Changing a nanobody against GldD, one variant at a time

GldD is a gliding motility lipoprotein from the Bacteroidota, and the sequence used here may cover just one domain of it.

Target sequence: MKKLYVFVIMLLMGCSGNPVPKPRGFFRIDLPEKKYTSYDDATCPYRFDIPDYAIVLPDTNRFAEPCWKYVLYPKFRAQLYITYKNLHNDLAAFAEDSRDLVYKHTIKANAIDETVIHTPNKVYGMMYDIGGNAASNFQFYATDSVRHFIRGSLYFNAAPEADSLKPVVDFIKKDVKHLIQTLQWKN

The site lies largely on strands, which carry I55, L57, Y70, L72, R77, Q79, Y81 and Y155. Around them sit helical residues such as P74 and K75 and loop residues such as T60, N61 and N157. The binder is a nanobody of 123 residues, with three variable loops, CDR1 to CDR3, on a supporting framework.

Starting nanobody: QVQLQESGGGLVQPGGSLRLSCAASGDIFGKLVLGWYRQAPGHQRELVAVKTYNDRTGYTESVKGRFTISRDNARKMVYLQMNSLKPEDTAVYYCNAQRFPSTGGEPSVDDYWGQGTQVTVSS

Predicted complex (target, then binder):
Amino acid sequence: MKKLYVFVIMLLMGCSGNPVPKPRGFFRIDLPEKKYTSYDDATCPYRFDIPDYAIVLPDTNRFAEPCWKYVLYPKFRAQLYITYKNLHNDLAAFAEDSRDLVYKHTIKANAIDETVIHTPNKVYGMMYDIGGNAASNFQFYATDSVRHFIRGSLYFNAAPEADSLKPVVDFIKKDVKHLIQTLQWKN
Amino acid sequence: QVQLQESGGGLVQPGGSLRLSCAASGDIFGKLVLGWYRQAPGHQRELVAVKTYNDRTGYTESVKGRFTISRDNARKMVYLQMNSLKPEDTAVYYCNAQRFPSTGGEPSVDDYWGQGTQVTVSS
């Protein structure tokens, strides 16, 4: 009598305890609220804001120059690679190289949108918004035109399918655009 | 190549603890960002914890204060201490390594995964 009821209850609980596969394979994309904090390395001639889910790493490549960094987005399997150069009357060459790299690396892109950077903080440059299945979906260079030159390139660890990962790509692009808007030169 | 092997999964009661281990081997001379991800049935693989080569950590909100990632560089191990386990922590847990460049060239990040270890928290 008690064993039979326990068996029936356990069978009913077993049916409800075995997760039913979601019929449409629906996955929830968990996009956190944006909260920005200042990143300021005292040894580097720049500062900017990053979201609280980002982590900044030094570039430890033996050929890396001072103040080269990664902004890591672990939840989203992405990173922004930042390089820094002092200018010596060679701005045009660095700007041209940055543009050439965008167009050489985007063979699978279906569109490249260029936007001029001009902020109140004397930050000038170009943003490149790269659509489609490109390995890098967003690149920029930023400069004060005389001394400082920064290049940024956004990468995802896996090549995203454009439609399935577009909300994540667009979410992270907002963080990079905010980084550019808050970029300040130190000296 | 980096090879990763997880261990320490199993069945545990709610409120219990487990420690997951991940042994890293192979071509590990680069700087590694180490992490744990998990995948429950019908869900995408999600971040649990990350530990960077400059000793920064990150956690998904649902595990903050309960889980701790650590590494032992001499033994080439990464650990996930999981306390106060809940049924919603039930998943396959994957060790991950991202190898950052150390020798020049294109700034590409190599991405390596273990085979996974099952953690089941029975209610």

Residues are numbered sequentially along each chain, not by an antibody scheme. Nothing here has been tested at the bench: all structures and effects on binding are computed. Every change is in the nanobody, and each variant is built on and compared with the baseline, meaning the best design so far.

1. What happens with V50->Y + P107->F, in CDR2 and CDR3? The pair is predicted to destabilize the complex severely. Y50 keeps the valine's contact with target P74 and adds I55, while F107 extends the proline's contact with target Y81 to Y70, Q79 and Y155. But nanobody V33 leaves target L72, T52 leaves I55, and Y37 loses its hydrogen bond to the backbone of target P74. The larger rings may gain contacts at their neighbours' expense, though this variant cannot say which is responsible. The starting design remains the baseline.

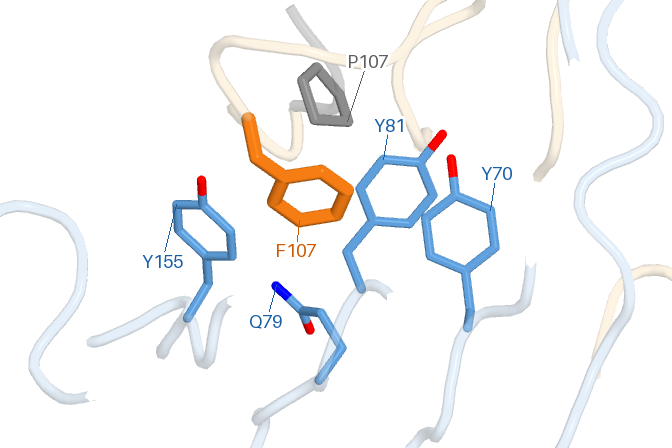
P107->F beside target Y70, Q79, Y81 and Y155, with the old side chain gray, the new one orange and target residues blue. Each close-up shows one of several predicted models, with close polar atoms joined by dashes; the text goes by what most predictions agree on, which may be fewer bonds.

2. How does D111->Y, in CDR3, fare? It is predicted to destabilize the complex greatly, and is dropped. The aspartate forms a salt bridge with target R77, an arginine also held by nanobody Y37, N96 and W113. Tyrosine removes the negative charge and adds bulk, and the model no longer places the nanobody with confidence. Either difference could be the cause.

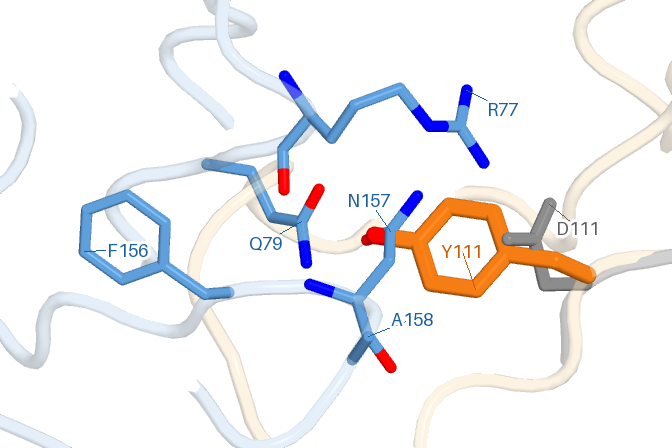
D111->Y laid onto the earlier pose, near target R77, Q79 and N157.

3. And D111->S, a small polar residue at the same spot? Again the prediction is a strongly destabilized complex, with no reliable pose, so D111 stays. Serine is unlikely to crowd anything, but like tyrosine it cannot form a salt bridge. The simplest inference from both variants is that target R77 needs a negative partner here.

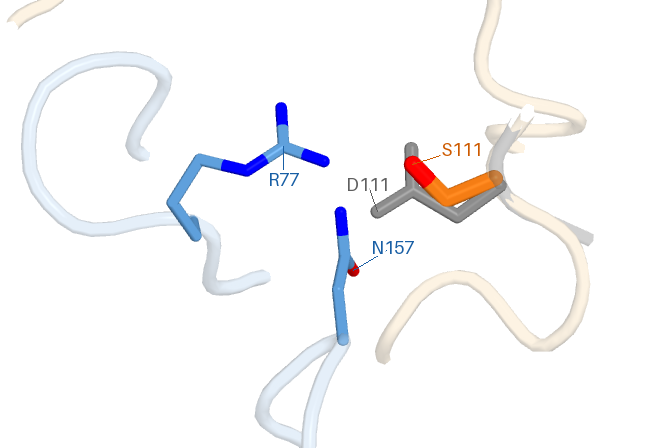
D111->S laid onto the earlier pose, near target R77 and N157.

4. What about K31->S in CDR1? This change is predicted to destabilize the complex heavily and is set aside. The lysine rests against T60 in a target loop, and with serine the nanobody's placement becomes uncertain. A shorter side chain may not reach, but such a modest contact hardly explains so large an effect.

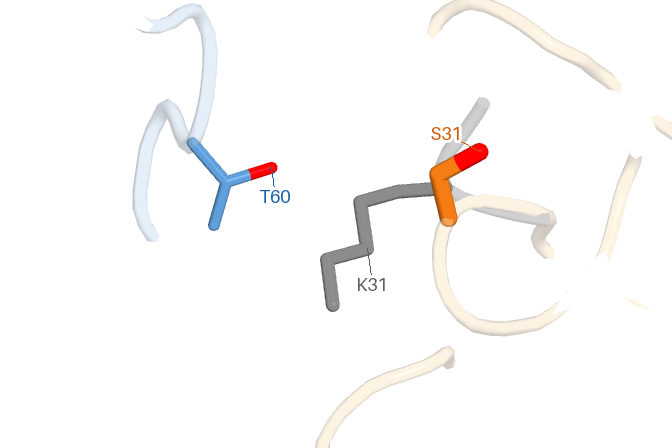
K31->S laid onto the earlier pose, near target T60.

5. Where does F100->K + P107->Y take CDR3? Toward a much less stable predicted complex, so neither change is kept. F100 lies against target L57 and Y70, whereas the lysine meets Y81. Position 107 moves from target Y81 to H105 and Y155. The whole pose shifts, and nanobody N96 loses its hydrogen bond to target R77. A charged side chain is a poor chemical match for the surface F100 covers, but the two changes cannot be separated here.

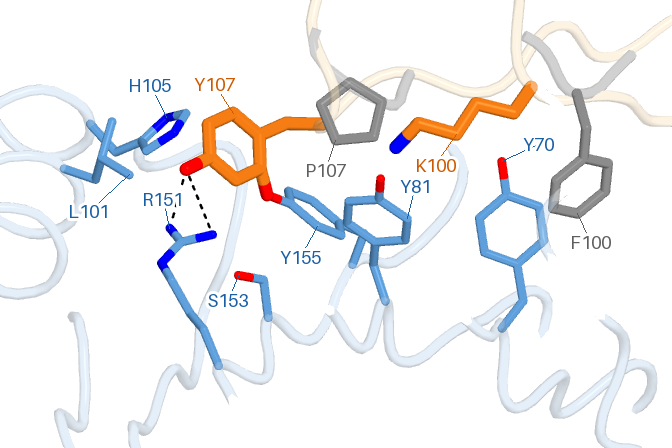
F100->K + P107->Y, with target residues including Y70, Y81, H105 and Y155.

6. What does Y53->H do in CDR2? It is predicted to destabilize the complex sharply, and the tyrosine stays. Nanobody Y53 covers target L57 and P58 and makes a hydrogen bond to the P58 backbone. Histidine yields no trustworthy pose. Its ring is smaller and more polar, so it probably covers this greasy stretch less well.

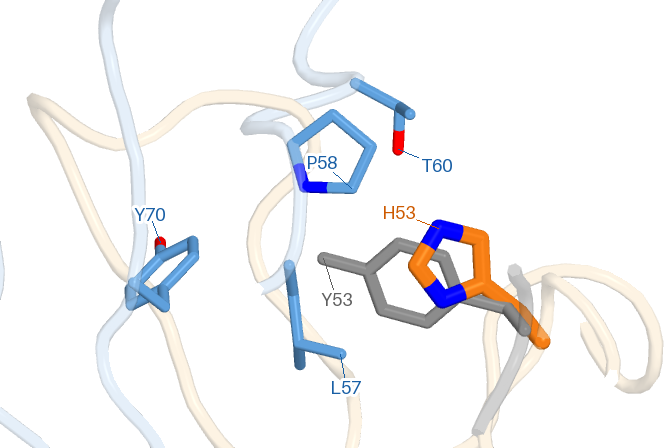
Y53->H laid onto the earlier pose, near target L57, P58, T60 and Y70.

7. What follows from F100->S in CDR3? A large predicted destabilization, which leaves the baseline as it is. Serine cannot fill the space the phenyl ring occupies against target L57 and Y70, and the model is unsure where the nanobody sits. Together with the lysine in variant 5, this suggests that position 100 needs a large hydrophobic side chain.

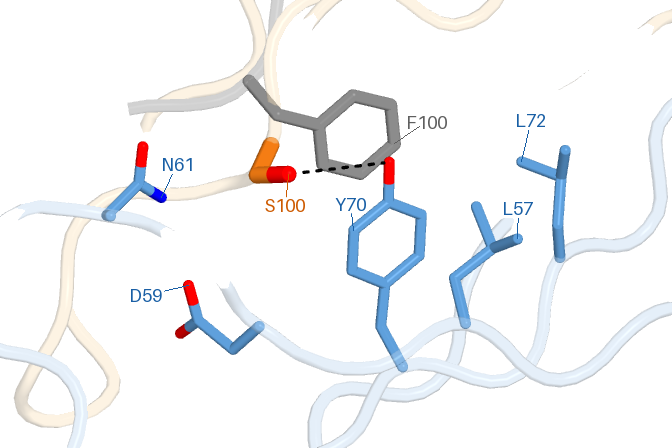
F100->S, with target L57, D59, N61, Y70 and L72.

8. How about N54->R + S102->T, in CDR2 and CDR3? Together they are predicted to destabilize the complex badly, and both are discarded. N54 hydrogen bonds to the backbone of target V56 and touches P58, while S102 pairs backbone to backbone with target R62. The variant has no dependable pose. A long arginine or a branched threonine could upset such close approaches, and either or both may be at fault.

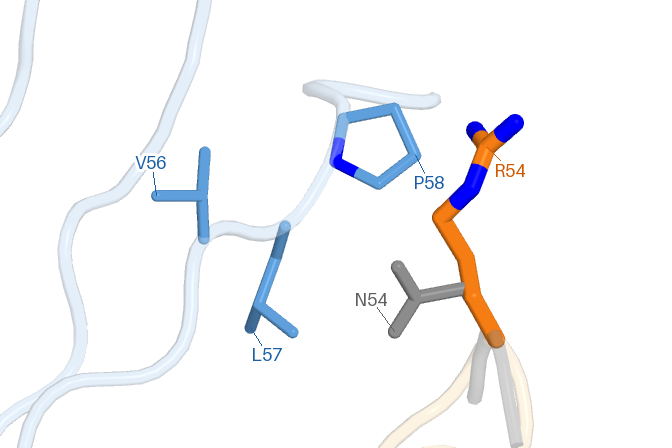
N54->R laid onto the earlier pose, near target V56, L57 and P58.

9. What is the effect of V109->N in CDR3? It is predicted to destabilize the complex, though less drastically than the earlier variants, and is not kept. The valine only grazes target Q79, and the asparagine just brushes Q79 and N157. Elsewhere, nanobody E106 gains contact with target Y155 while nanobody Y53 loses its packing against P58. These contacts give no clear explanation, although valine may help shape the loop.

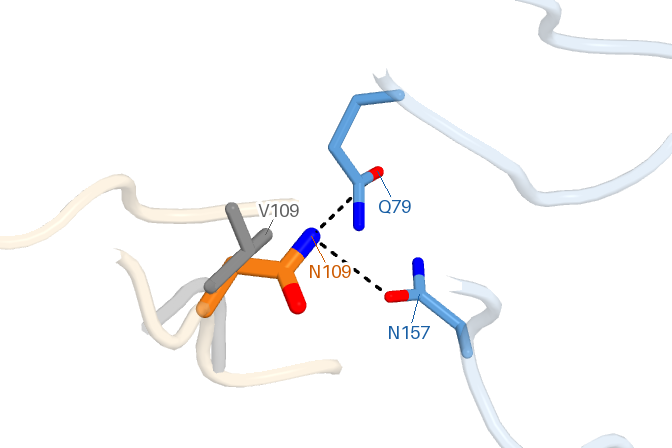
V109->N near target Q79 and N157.

10. What does P107->F do on its own? It is predicted to stabilize the complex and becomes the new baseline. Where proline reaches only target Y81, the phenyl ring sits among Y70, Q79, Y81 and Y155, a tyrosine-rich patch that plausibly suits an aromatic partner. Nanobody S102 also gains contact with target N61, while T52 slips off L57. The loss in variant 1 therefore points to V50->Y, alone or in combination with this ring.

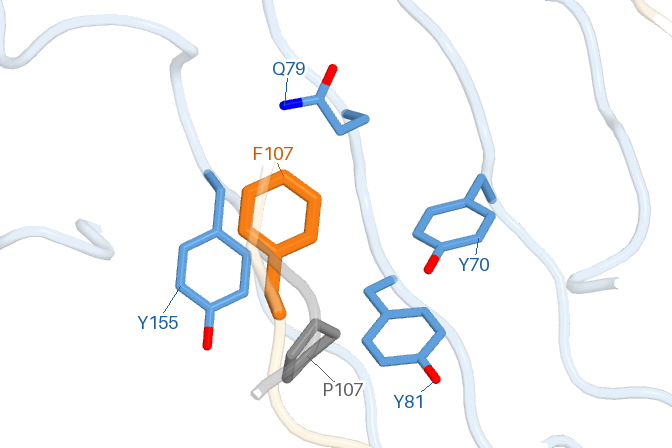
P107->F among target Y70, Q79, Y81 and Y155.

11. What if the ring grows, with F107->W? Predicted stability is essentially unchanged, so F107 stays. Tryptophan keeps target Y81 and Y155, adds a backbone hydrogen bond to Y81 and reaches L101, H105, S136, Q139 and S153, but gives up Y70 and Q79. Nanobody P101 gains a backbone hydrogen bond to target Y70, while nanobody S102 loses its bond to Y81 and nanobody Y53 its packing against P58. Gains and losses seem to cancel, so a wider footprint need not be a better one.

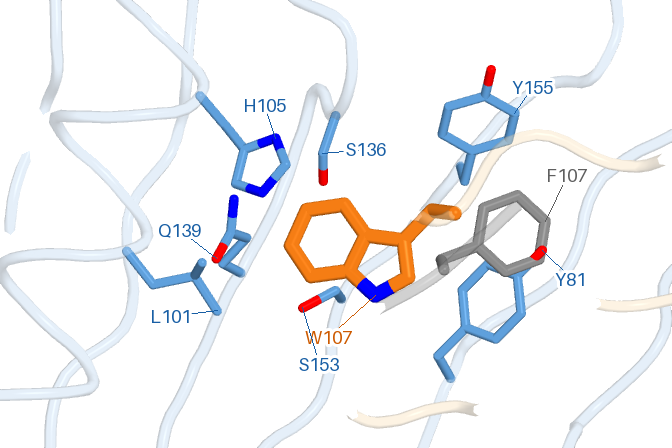
F107->W, with target residues including Y81, L101, H105 and Y155.

12. How does G58->M + P101->L, in CDR2 and CDR3, turn out? The prediction is a more stable complex, and both changes enter the baseline. Glycine hardly reaches target I55, whereas the flexible, hydrophobic methionine lies across target Y53, A54, I55 and P74. Nanobody L101, like the proline before it, only skims target N61. Nanobody T52 regains target L57, and S102 trades its packing against N61 for Y70 and Y81. Methionine offers the more visible gain, but removing proline may let CDR3 settle differently, and neither is tried alone.

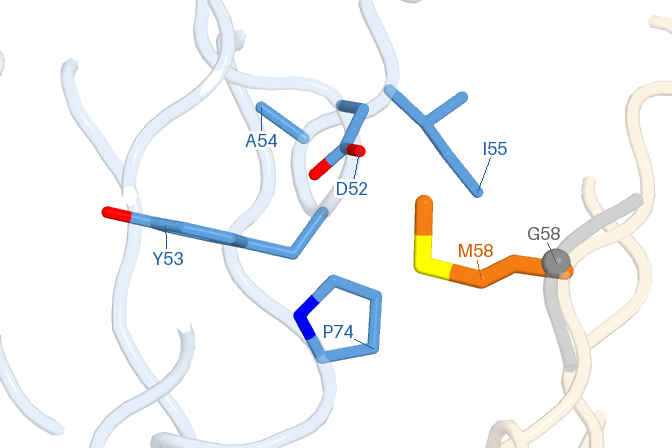
G58->M beside target D52, Y53, A54, I55 and P74.

13. What comes of G105->R in CDR3? It is predicted to leave the complex about as stable as before, and is not carried forward. The glycine makes glancing contact with target L101, R151 and Y155. Arginine leans on target L101 and forms a salt bridge with D97. The cost of ordering a long side chain and stripping water from its charge may offset that gain.

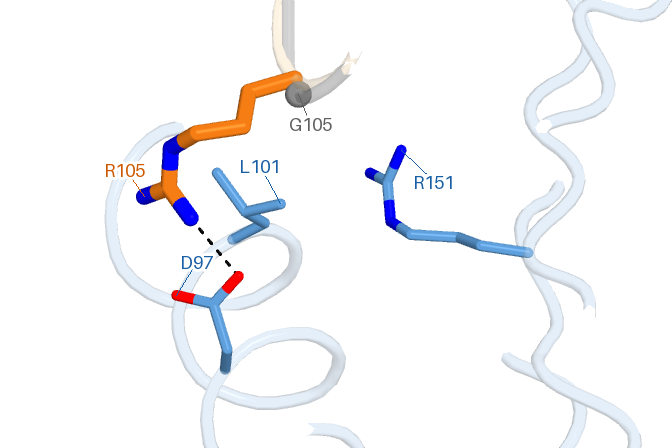
G105->R near target D97, L101 and R151.

14. What happens with G104->D + V109->D, both in CDR3? The pair is predicted to destabilize the complex strongly and is dropped. G104's backbone hydrogen bond to target Y81 goes, leaving the aspartate loosely beside target L101 and H105. V109 by now rests against target N157, which D109 scarcely reaches. The pose shifts: nanobody R99 and L101 gain backbone hydrogen bonds to target Q79 and Y70, and F100 meets L57. However, nanobody Y37 loses its bond to target R77, N54 leaves L57 and M58 leaves A54. Two added negative charges may be hard for this loop to accommodate.

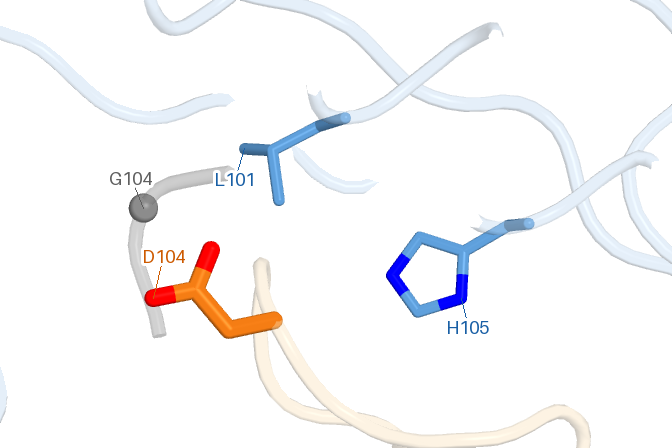
G104->D with the old binder laid onto the new pose, near target L101 and H105.

15. And G104->D by itself? It makes no appreciable difference to predicted stability, so the baseline stands. In place of the backbone bond to target Y81, the aspartate contacts W68 and forms a salt bridge with R151. Nanobody Q44 gains contact and a backbone hydrogen bond with target F26, while Y37 loses its bond to P74. This even trade implicates V109->D in the previous loss, alone or through the pairing, and agrees with the poor showing of asparagine at that position.

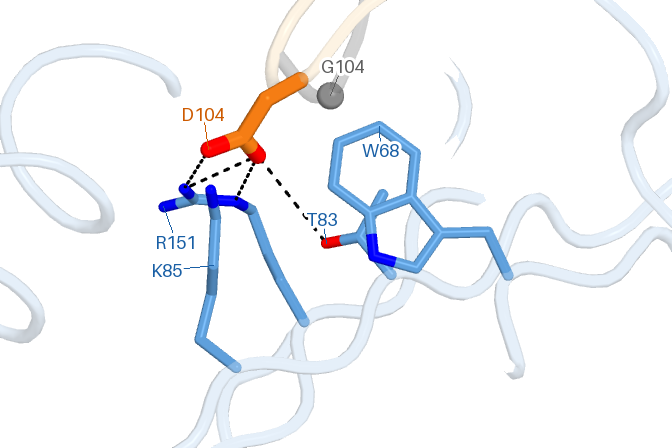
G104->D with the old binder laid onto the new pose, near target W68, T83, K85 and R151.

The best design is variant 12, carrying G58->M + P101->L + P107->F. It is predicted to form a far more stable complex than the starting nanobody, and its interface is modelled with confidence.

Final nanobody: QVQLQESGGGLVQPGGSLRLSCAASGDIFGKLVLGWYRQAPGHQRELVAVKTYNDRTMYTESVKGRFTISRDNARKMVYLQMNSLKPEDTAVYYCNAQRFLSTGGEFSVDDYWGQGTQVTVSS

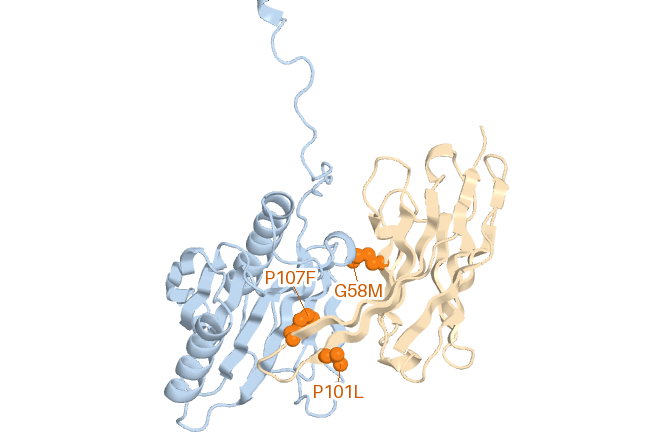
The final complex, with the target pale blue, the nanobody pale orange and the side chains that differ from the start as orange spheres.

So what does GldD want from a binder? The predictions favor a negative charge at nanobody position 111 facing target R77, with Y37, N96 and W113 around the same arginine. They favor aromatic rings at nanobody positions 53, 100 and 107: tyrosine over target L57 and P58, phenylalanine against Y70, L72 and Q79, and another phenylalanine among Y70, Y81 and Y155, where tryptophan does no better. Methionine at 58, covering target I55 and P74, is favored together with leucine at 101. In the final model, the small polar S102 completes the interface with hydrogen bonds to target D59, N61, Y70 and Y81.

The predictions argue against neutralizing D111, putting smaller or more polar residues at nanobody positions 53 and 100, shortening K31 to serine, or making V109 polar. Tyrosine at 50 and the pairing N54->R + S102->T also look unfavorable, though each is seen only as part of a double change. New salt bridges from positions 104 and 105 bring no predicted benefit. Overall, the models favor keeping R77 paired and covering the target's hydrophobic and aromatic patches without displacing neighbouring contacts.